User: The target is a Calx-beta domain-containing protein from Gammaproteobacteria, possibly a single domain of it, and the binder is a nanobody.

Target sequence: MLSSRHYDTVTFDVRDNATMLFFARTSAAGDIEDYLLLMRADGEDLDESIYLEINENQFAGHDLIQEARMTGNMLTLELREPVAELDGASEIVLTFDDSPENRSSIKSGALRVLGNTLAGGHA

Starting nanobody: QLQLVESGGGLVQAGGSLRLSCTASGSAFFMGWFRQGPGKEREFVAYISPRGGSTYYADSVKGRFTISRDNAKNTLYLQMNSLKSEDTAVYYCAAMELVNKELDFVWGKGTRVTVSS

Structure prediction before any mutation:
């Protein structure tokens, strides 16, 4: 079961010892309608749990991601267990508006926040 | 632009407790606390989700500090228990708001906490 989401705003920030990767869909007025946040402290040797948050009161937790894959403008999060709050989904597939420059920046952010959870894509 | 004002800092004995407050001039989305100790770089302390349902803490404060927020008052709190000398720092409130489709970080001026042994 998949939960598919598309976001028009993607940003990545490393502040001190914390990395945030944030995806948002905004209304015409600029209000946030839907979001997904990935966060982890200690950005280089990541042994700390990955924090995942989706919207207010929908879903949030630590250490929920078994594996992640990033291809172009798509990020797939394979969850350790199906999530009732996402209608039983065991995968979150998200896409985002991109540019070649933003795609490179977002991939770097994903590597920092996901670390070893981000699958090496070469077989 | 959002304004953040911290308060509640002071001198406290090791093992003591202190509660910091941060009042925002309007609604804030993601909020958190950072700190900068003497001669150190600023470091992450705690994060809280927009409605306060989820939190994330640096390992150094986990179990001792509690972040919370009261959105009706636009106020963020940090309850600090079992304080240690290494908690001595200027504590900064941080918030993120979306400006022109980019997340923008806003910082307070900080409040000083000194933990004496």
């Amino acid at each position: 079961m998949l939960s598919s989401r598309h976001y028009d705003t993607v940003t990545f920030d490393v502040r001190d010892n914390a990395t945030m990767l944030f995806f948002a869909r905004t209304s015409a007025a600029g209000d946030i309608e839907d979001y997904l946040l990935l966060m982890r402290a200690d950005g280089e040797d990541l042994d700390e749990s990955i924090y995942l948050e989706i919207n207010e009161n929908q879903f949030a937790g630590h250490d929920l991601i078994q594996e992640a894959r990033m291809t172009g403008n798509m990020l797939t999060l394979e969850l350790r267990e199906p999530v009732a709050e996402l209608d039983g989904a065991s995968e979150i597939v998200l896409t985002f508006d991109d540019s070649p420059e933003n795609r490179s920046s977002i991939k770097s952010g994903a590597l920092r926040v996901l670390g070893n959870t981000l699958a090496g894509g070469h077989a | 632009q959002l304004q953040l004002v911290e308060s509640g800092g002071g001198l406290v004995q090791a093992g003591g407790s202190l509660r910091l407050s941060c009042t925002a001039s309007g609604s804030a989305f993601f909020m958190g606390w950072f700190r900068q100790g003497p001669g150190k770089e600023r470091e992450f302390v705690a994060y809280i989700s927009p409605r306060g349902g989820s939190t994330y803490y640096a390992d150094s404060v986990k179990g001792r500090f509690t972040i919370s927020r009261d959105n009706a008052k636009n106020t963020l709190y940090l309850q600090m228990n079992s304080l240690k000398s290494e908690d001595t720092a200027v504590y900064y409130c941080a918030a993120m708001e979306l400006v022109n489709k980019e997340l923008d970080f806003v910082w307070g001026k900080g409040t000083r906490v000194t933990v004496s042994s």

What is the site like?

Model: It is mostly a face of beta strands. Target Met20, Phe22, Tyr35, Leu37 and Met39 form a hydrophobic patch, accompanied by polar residues such as Asp13, Asp16 and Glu53. The structures and outcomes here are computed predictions, unverified by experiment. Numbering runs sequentially along each chain, not by an antibody scheme.

User: What do Tyr47→Leu, Tyr56→Thr and Leu103→Glu do to the nanobody?

Model: This mutant scores far below the start. In the starting design, Tyr47 hydrogen-bonds to target Glu53, both tyrosines lie against target Met39, and Leu103 meets target Thr11 and Phe22. The mutant cannot be placed reliably, perhaps because it loses hydrophobic surface, but no single mutation can be blamed.

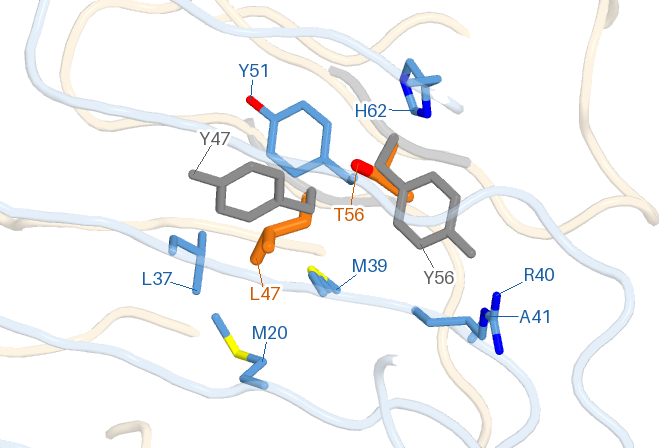
Tyr56→Thr and Tyr47→Leu overlaid on the earlier pose near target Leu37, Met39 and Tyr51, with old side chains gray, new ones orange and target residues blue. Here and below, any dashes link polar atoms that lie close in one sampled model; the text goes by what most predictions agree on, which may be fewer bonds.

User: And Gly52→Ser?

Model: It is a far better predicted binder and becomes the parent sequence, on which further mutants are built. Glycine has no stable contact, and serine only grazes target Gln58 and Ala60. The gain may instead come from an accompanying shift in pose: binder Phe29 gains a backbone hydrogen bond with target Tyr35, and binder Phe30 reaches target Met39.

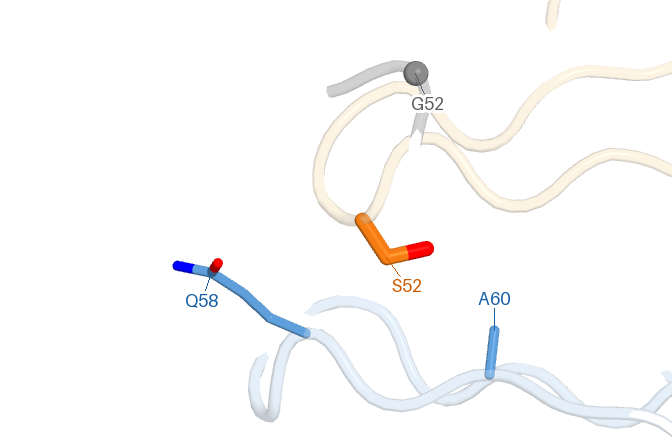
Gly52→Ser near target Gln58 and Ala60, with the old binder overlaid on the new pose.

User: What about Ser54→Ala?

Model: It scores about level, so the parent sequence stays. Either side chain rests against target Tyr51, suggesting that the hydroxyl adds little.

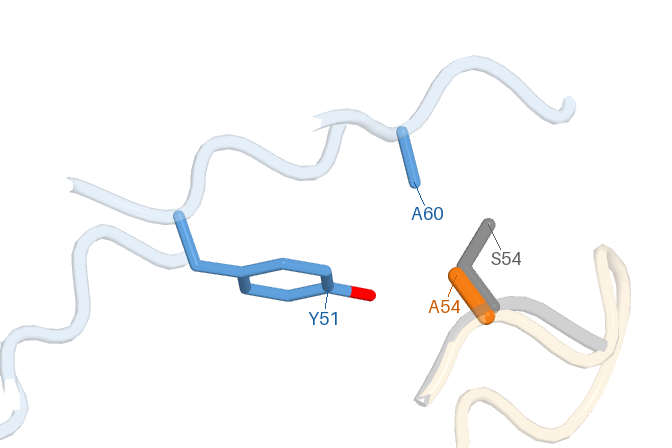
Ser54→Ala beside target Tyr51 and Ala60.

User: How does Arg51→Ser fare?

Model: The score is essentially unchanged, and arginine stays. It contacts target Asn55 and Gln58 and hydrogen-bonds to the Asn55 backbone. Serine also bonds to Asn55, which may be enough in this pose.

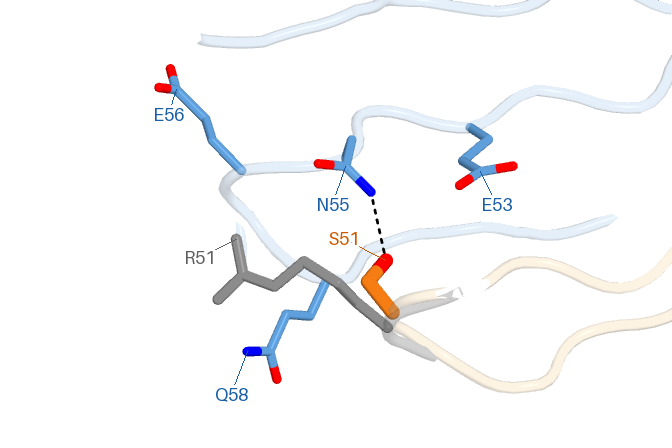
Arg51→Ser near target Asn55 and Gln58.

User: And Ser52→Phe?

Model: It is inferior by the score. The ring makes fuller contact than serine, with target Glu53, Gln58, Phe59 and Ala60, but binder Phe30 loses target Met20 and Phe22, and binder Phe29 loses its backbone hydrogen bond. Accommodating bulk here seems to cost contacts elsewhere.

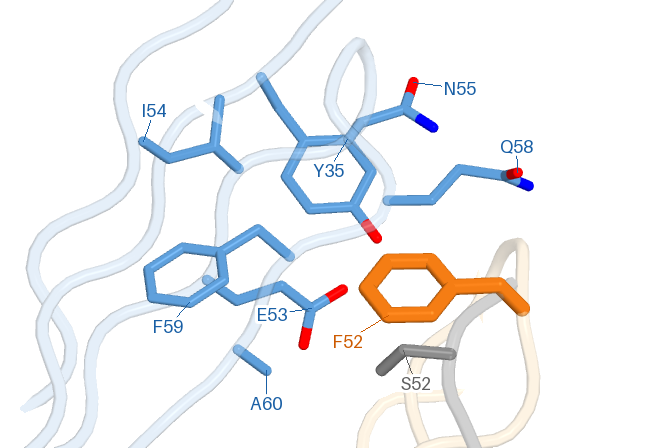
Ser52→Phe among target Glu53, Gln58, Phe59 and Ala60.

User: What happens with Phe30→Asn, Pro50→Ala and Ser54→Ala together?

Model: The mutant is a far poorer predicted binder, with no dependable pose. In the parent sequence, Phe30 covers target Met20, Phe22, Leu37 and Met39, while Pro50 only brushes the target. Since Ser54→Ala alone is neutral, losing the ring is a plausible cause, though it is not isolated.

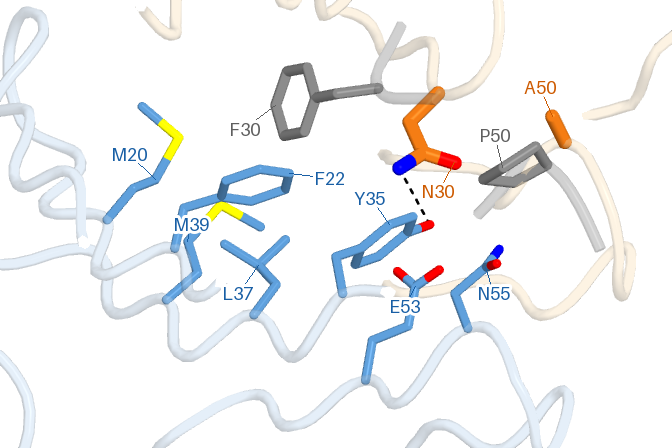
Phe30→Asn and Pro50→Ala near target Met20, Phe22, Tyr35 and Glu53.

User: And Phe30→Asp alone?

Model: It scores far below the parent sequence, and its placement is uncertain. Aspartate gives up the ring's contacts and would put a charge against the hydrophobic patch, where shedding water is probably costly.

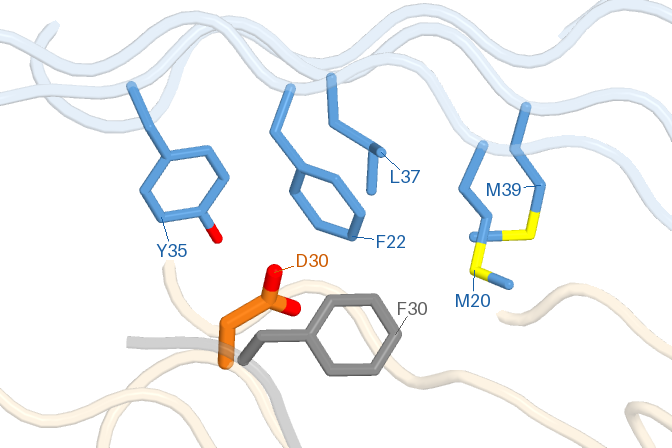
Phe30→Asp overlaid on the earlier pose by target Met20, Phe22, Leu37 and Met39.

User: What about Phe30→Val?

Model: This too is far inferior by the score. Valine touches target Phe22 and Tyr35 but misses Met20, Leu37 and Met39, and binder Phe29 loses its backbone hydrogen bond. In this pose, hydrophobicity without reach appears insufficient.

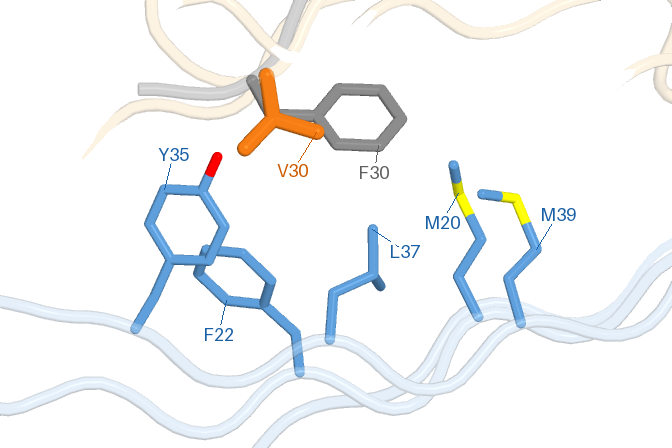
Phe30→Val near target Met20, Phe22 and Tyr35.

User: How do Phe30→Leu, Ser49→Phe and Met96→Tyr do?

Model: Together they score far below the parent sequence, without a credible pose. They remove the Phe30 ring, eliminate Ser49's hydrogen bond to target Glu53, and enlarge Met96 where it meets target Phe22. Any of these could contribute.

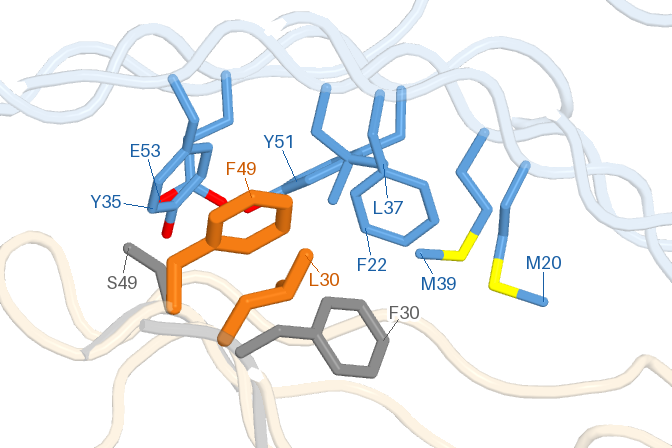
Phe30→Leu and Ser49→Phe overlaid on the earlier pose near target Phe22, Tyr35 and Glu53.

User: And Lys101→Arg?

Model: It roughly ties with the parent sequence and is not kept. Lysine skims target Thr9, and arginine skims Thr9 and Thr26. Swapping positive side chains at such a light contact apparently matters little.

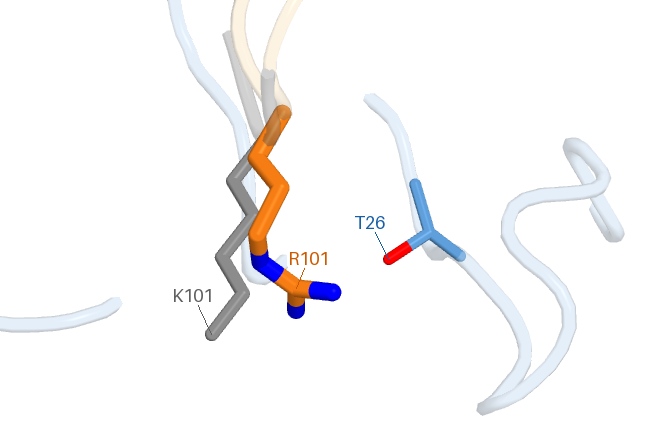
Lys101→Arg near target Thr26.

User: What do Phe29→Leu, Phe30→Gly and Pro50→Val give?

Model: A better predicted binder, and all three enter the parent sequence. Position 29 trades target Tyr35 for Phe22 while keeping Ile32, and neither Gly30 nor Val50 holds a stable contact. The pose shifts, bringing binder Phe34 and Arg42 against target Asp16, with Arg42 forming a salt bridge. That rearrangement may explain why Phe30 is now dispensable, but the mutations' contributions cannot be separated.

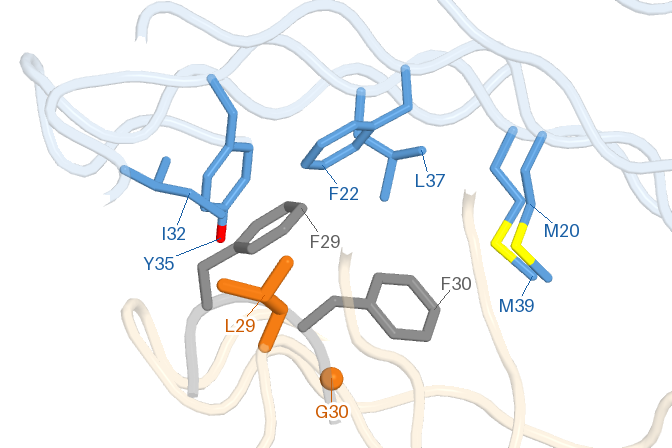
Phe29→Leu and Phe30→Gly near target Phe22, Ile32 and Tyr35.

User: What about Ser49→Lys, Arg51→Ser and Leu98→Arg?

Model: By the score, this mutant is far inferior, and no clear pose emerges. In the parent sequence, Ser49 hydrogen-bonds to target Tyr35 and Glu53, Arg51 now lies along target Ile32 and Tyr35, and Leu98 contacts target Phe22 and Ile32. Long, charged replacements may fit poorly, and the earlier tolerance of Arg51→Ser need not hold in this pose.

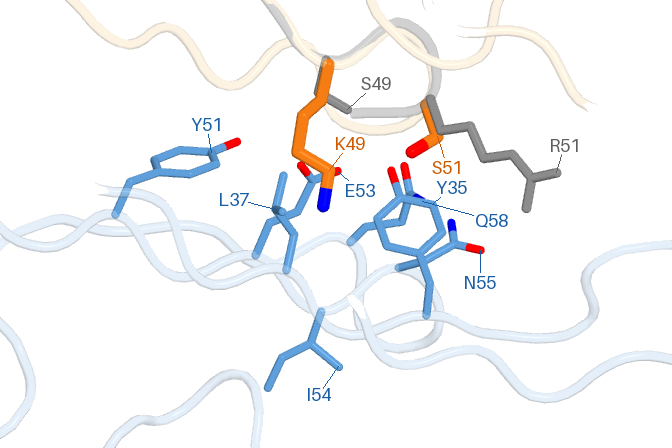
Ser49→Lys and Arg51→Ser overlaid on the earlier pose near target Tyr35, Glu53 and Asn55.

User: And Leu103→Glu by itself?

Model: It is a far poorer predicted binder, with no reliable placement. Leucine sits against target Thr11, Asp13, Met20 and Phe22. Glutamate would probably sacrifice that nonpolar contact and be repelled by Asp13.

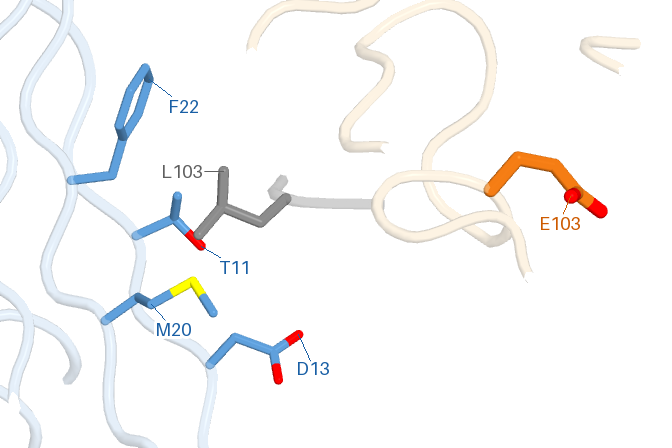
Leu103→Glu overlaid on the earlier pose by target Thr11, Asp13, Met20 and Phe22.

User: How does Ser54→Asp compare?

Model: It scores below the parent sequence. Aspartate keeps target Tyr51 and adds Ala60, but binder Ser49 loses its bond to target Tyr35, and binder Arg51 leaves target Ile32. Unlike alanine earlier, the larger, charged group seems to disturb its neighbors.

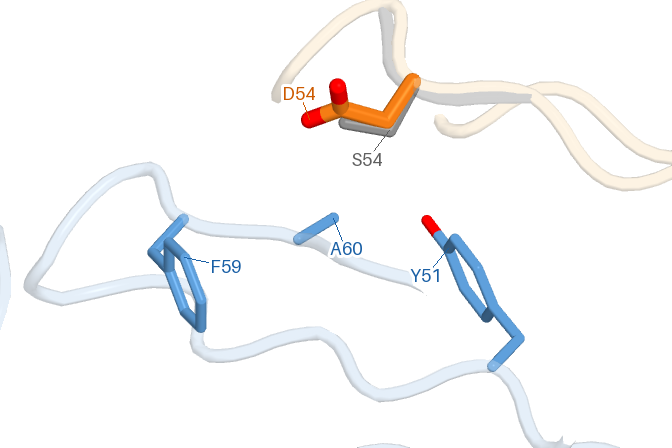
Ser54→Asp beside target Tyr51, Phe59 and Ala60.

User: And Leu29→Phe?

Model: The reversion is superior by the score and is carried forward. Leucine contacts target Phe22 and Ile32, whereas phenylalanine spans Met20, Phe22 and Tyr35, plausibly covering part of the patch that binder Phe30 vacated. Binder Tyr47 also gains a hydrogen bond to target Glu53, while binder Ser52 loses its own.

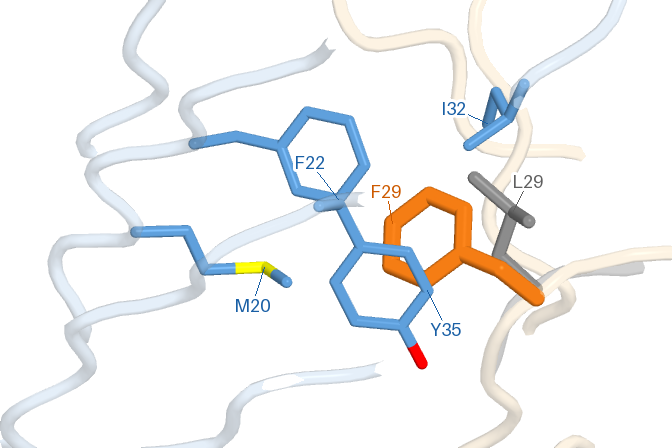
Leu29→Phe among target Met20, Phe22, Ile32 and Tyr35.

User: What happens with Arg51→Leu, Ser52→Gly and Leu103→Ala?

Model: The mutant scores far below the parent sequence, and its pose is unresolved. It removes Arg51's side-chain hydrogen bonds to target Asn55 and the Ile32 backbone, undoes Gly52→Ser, and shortens the leucine lying on target Thr11, Phe12, Asp13 and Phe22. Each loss is a possible cause.

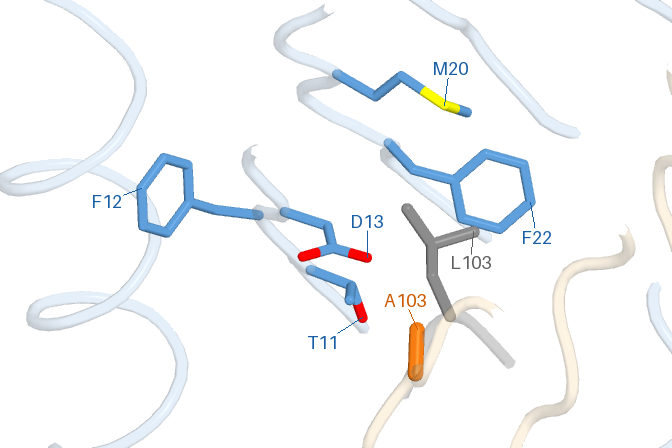
Leu103→Ala near target Thr11, Phe12, Asp13 and Phe22.

User: And Ser49→Arg?

Model: It is a far poorer predicted binder, lacking a trustworthy pose. Serine hydrogen-bonds to target Tyr35 and Glu53. Arginine could in principle pair with that glutamate, but it is probably too large for the space.

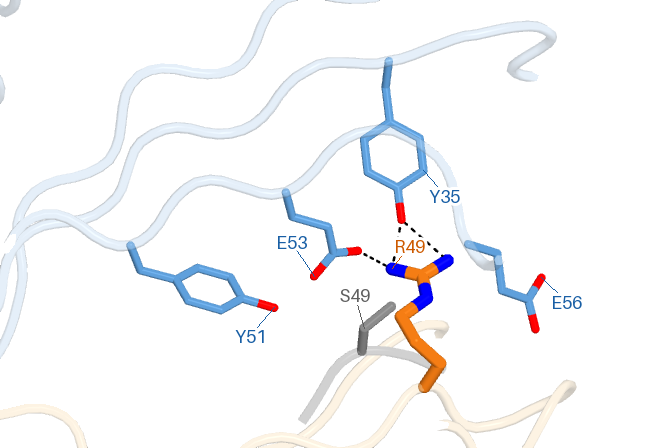
Ser49→Arg near target Tyr35, Tyr51 and Glu53.

User: Which design is best overall?

Model: The one carrying Phe30→Gly, Pro50→Val and Gly52→Ser, with Phe29 restored. It scores far above the start, and its interface is predicted with confidence.

Final nanobody: QLQLVESGGGLVQAGGSLRLSCTASGSAFGMGWFRQGPGKEREFVAYISVRSGSTYYADSVKGRFTISRDNAKNTLYLQMNSLKSEDTAVYYCAAMELVNKELDFVWGKGTRVTVSS

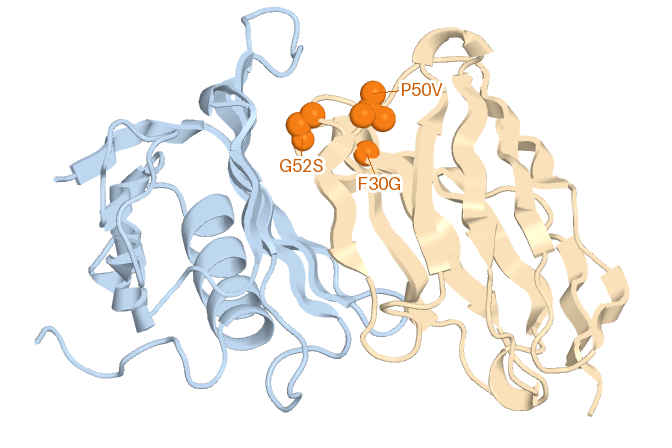
The final complex, with the target pale blue, the binder pale orange and side chains that differ from the start as orange spheres.

User: What does this target want from a binder?

Model: The predictions favor hydrophobic cover for target Met20 and Phe22, with an aromatic ring at binder position 29 and leucine at 103. Binder Met96, Leu98 and Phe105 add to that cover, while binder Phe44, Tyr47 and Tyr56 surround target Met39, although none of these is tested alone.

On the polar side, they favor a small hydrogen-bonding residue at binder position 49, facing target Tyr35 and Glu53, with serine at 52 and a small neutral residue at 54. The favored pose also pairs binder Arg42 with target Asp16.

They disfavor bulk at binder positions 49 and 52 and negative charge at 54 and 103. Replacing binder Phe30 scores well only as glycine, alongside mutations at 29 and 50 and a shifted pose, so that position has to be judged together with its surroundings.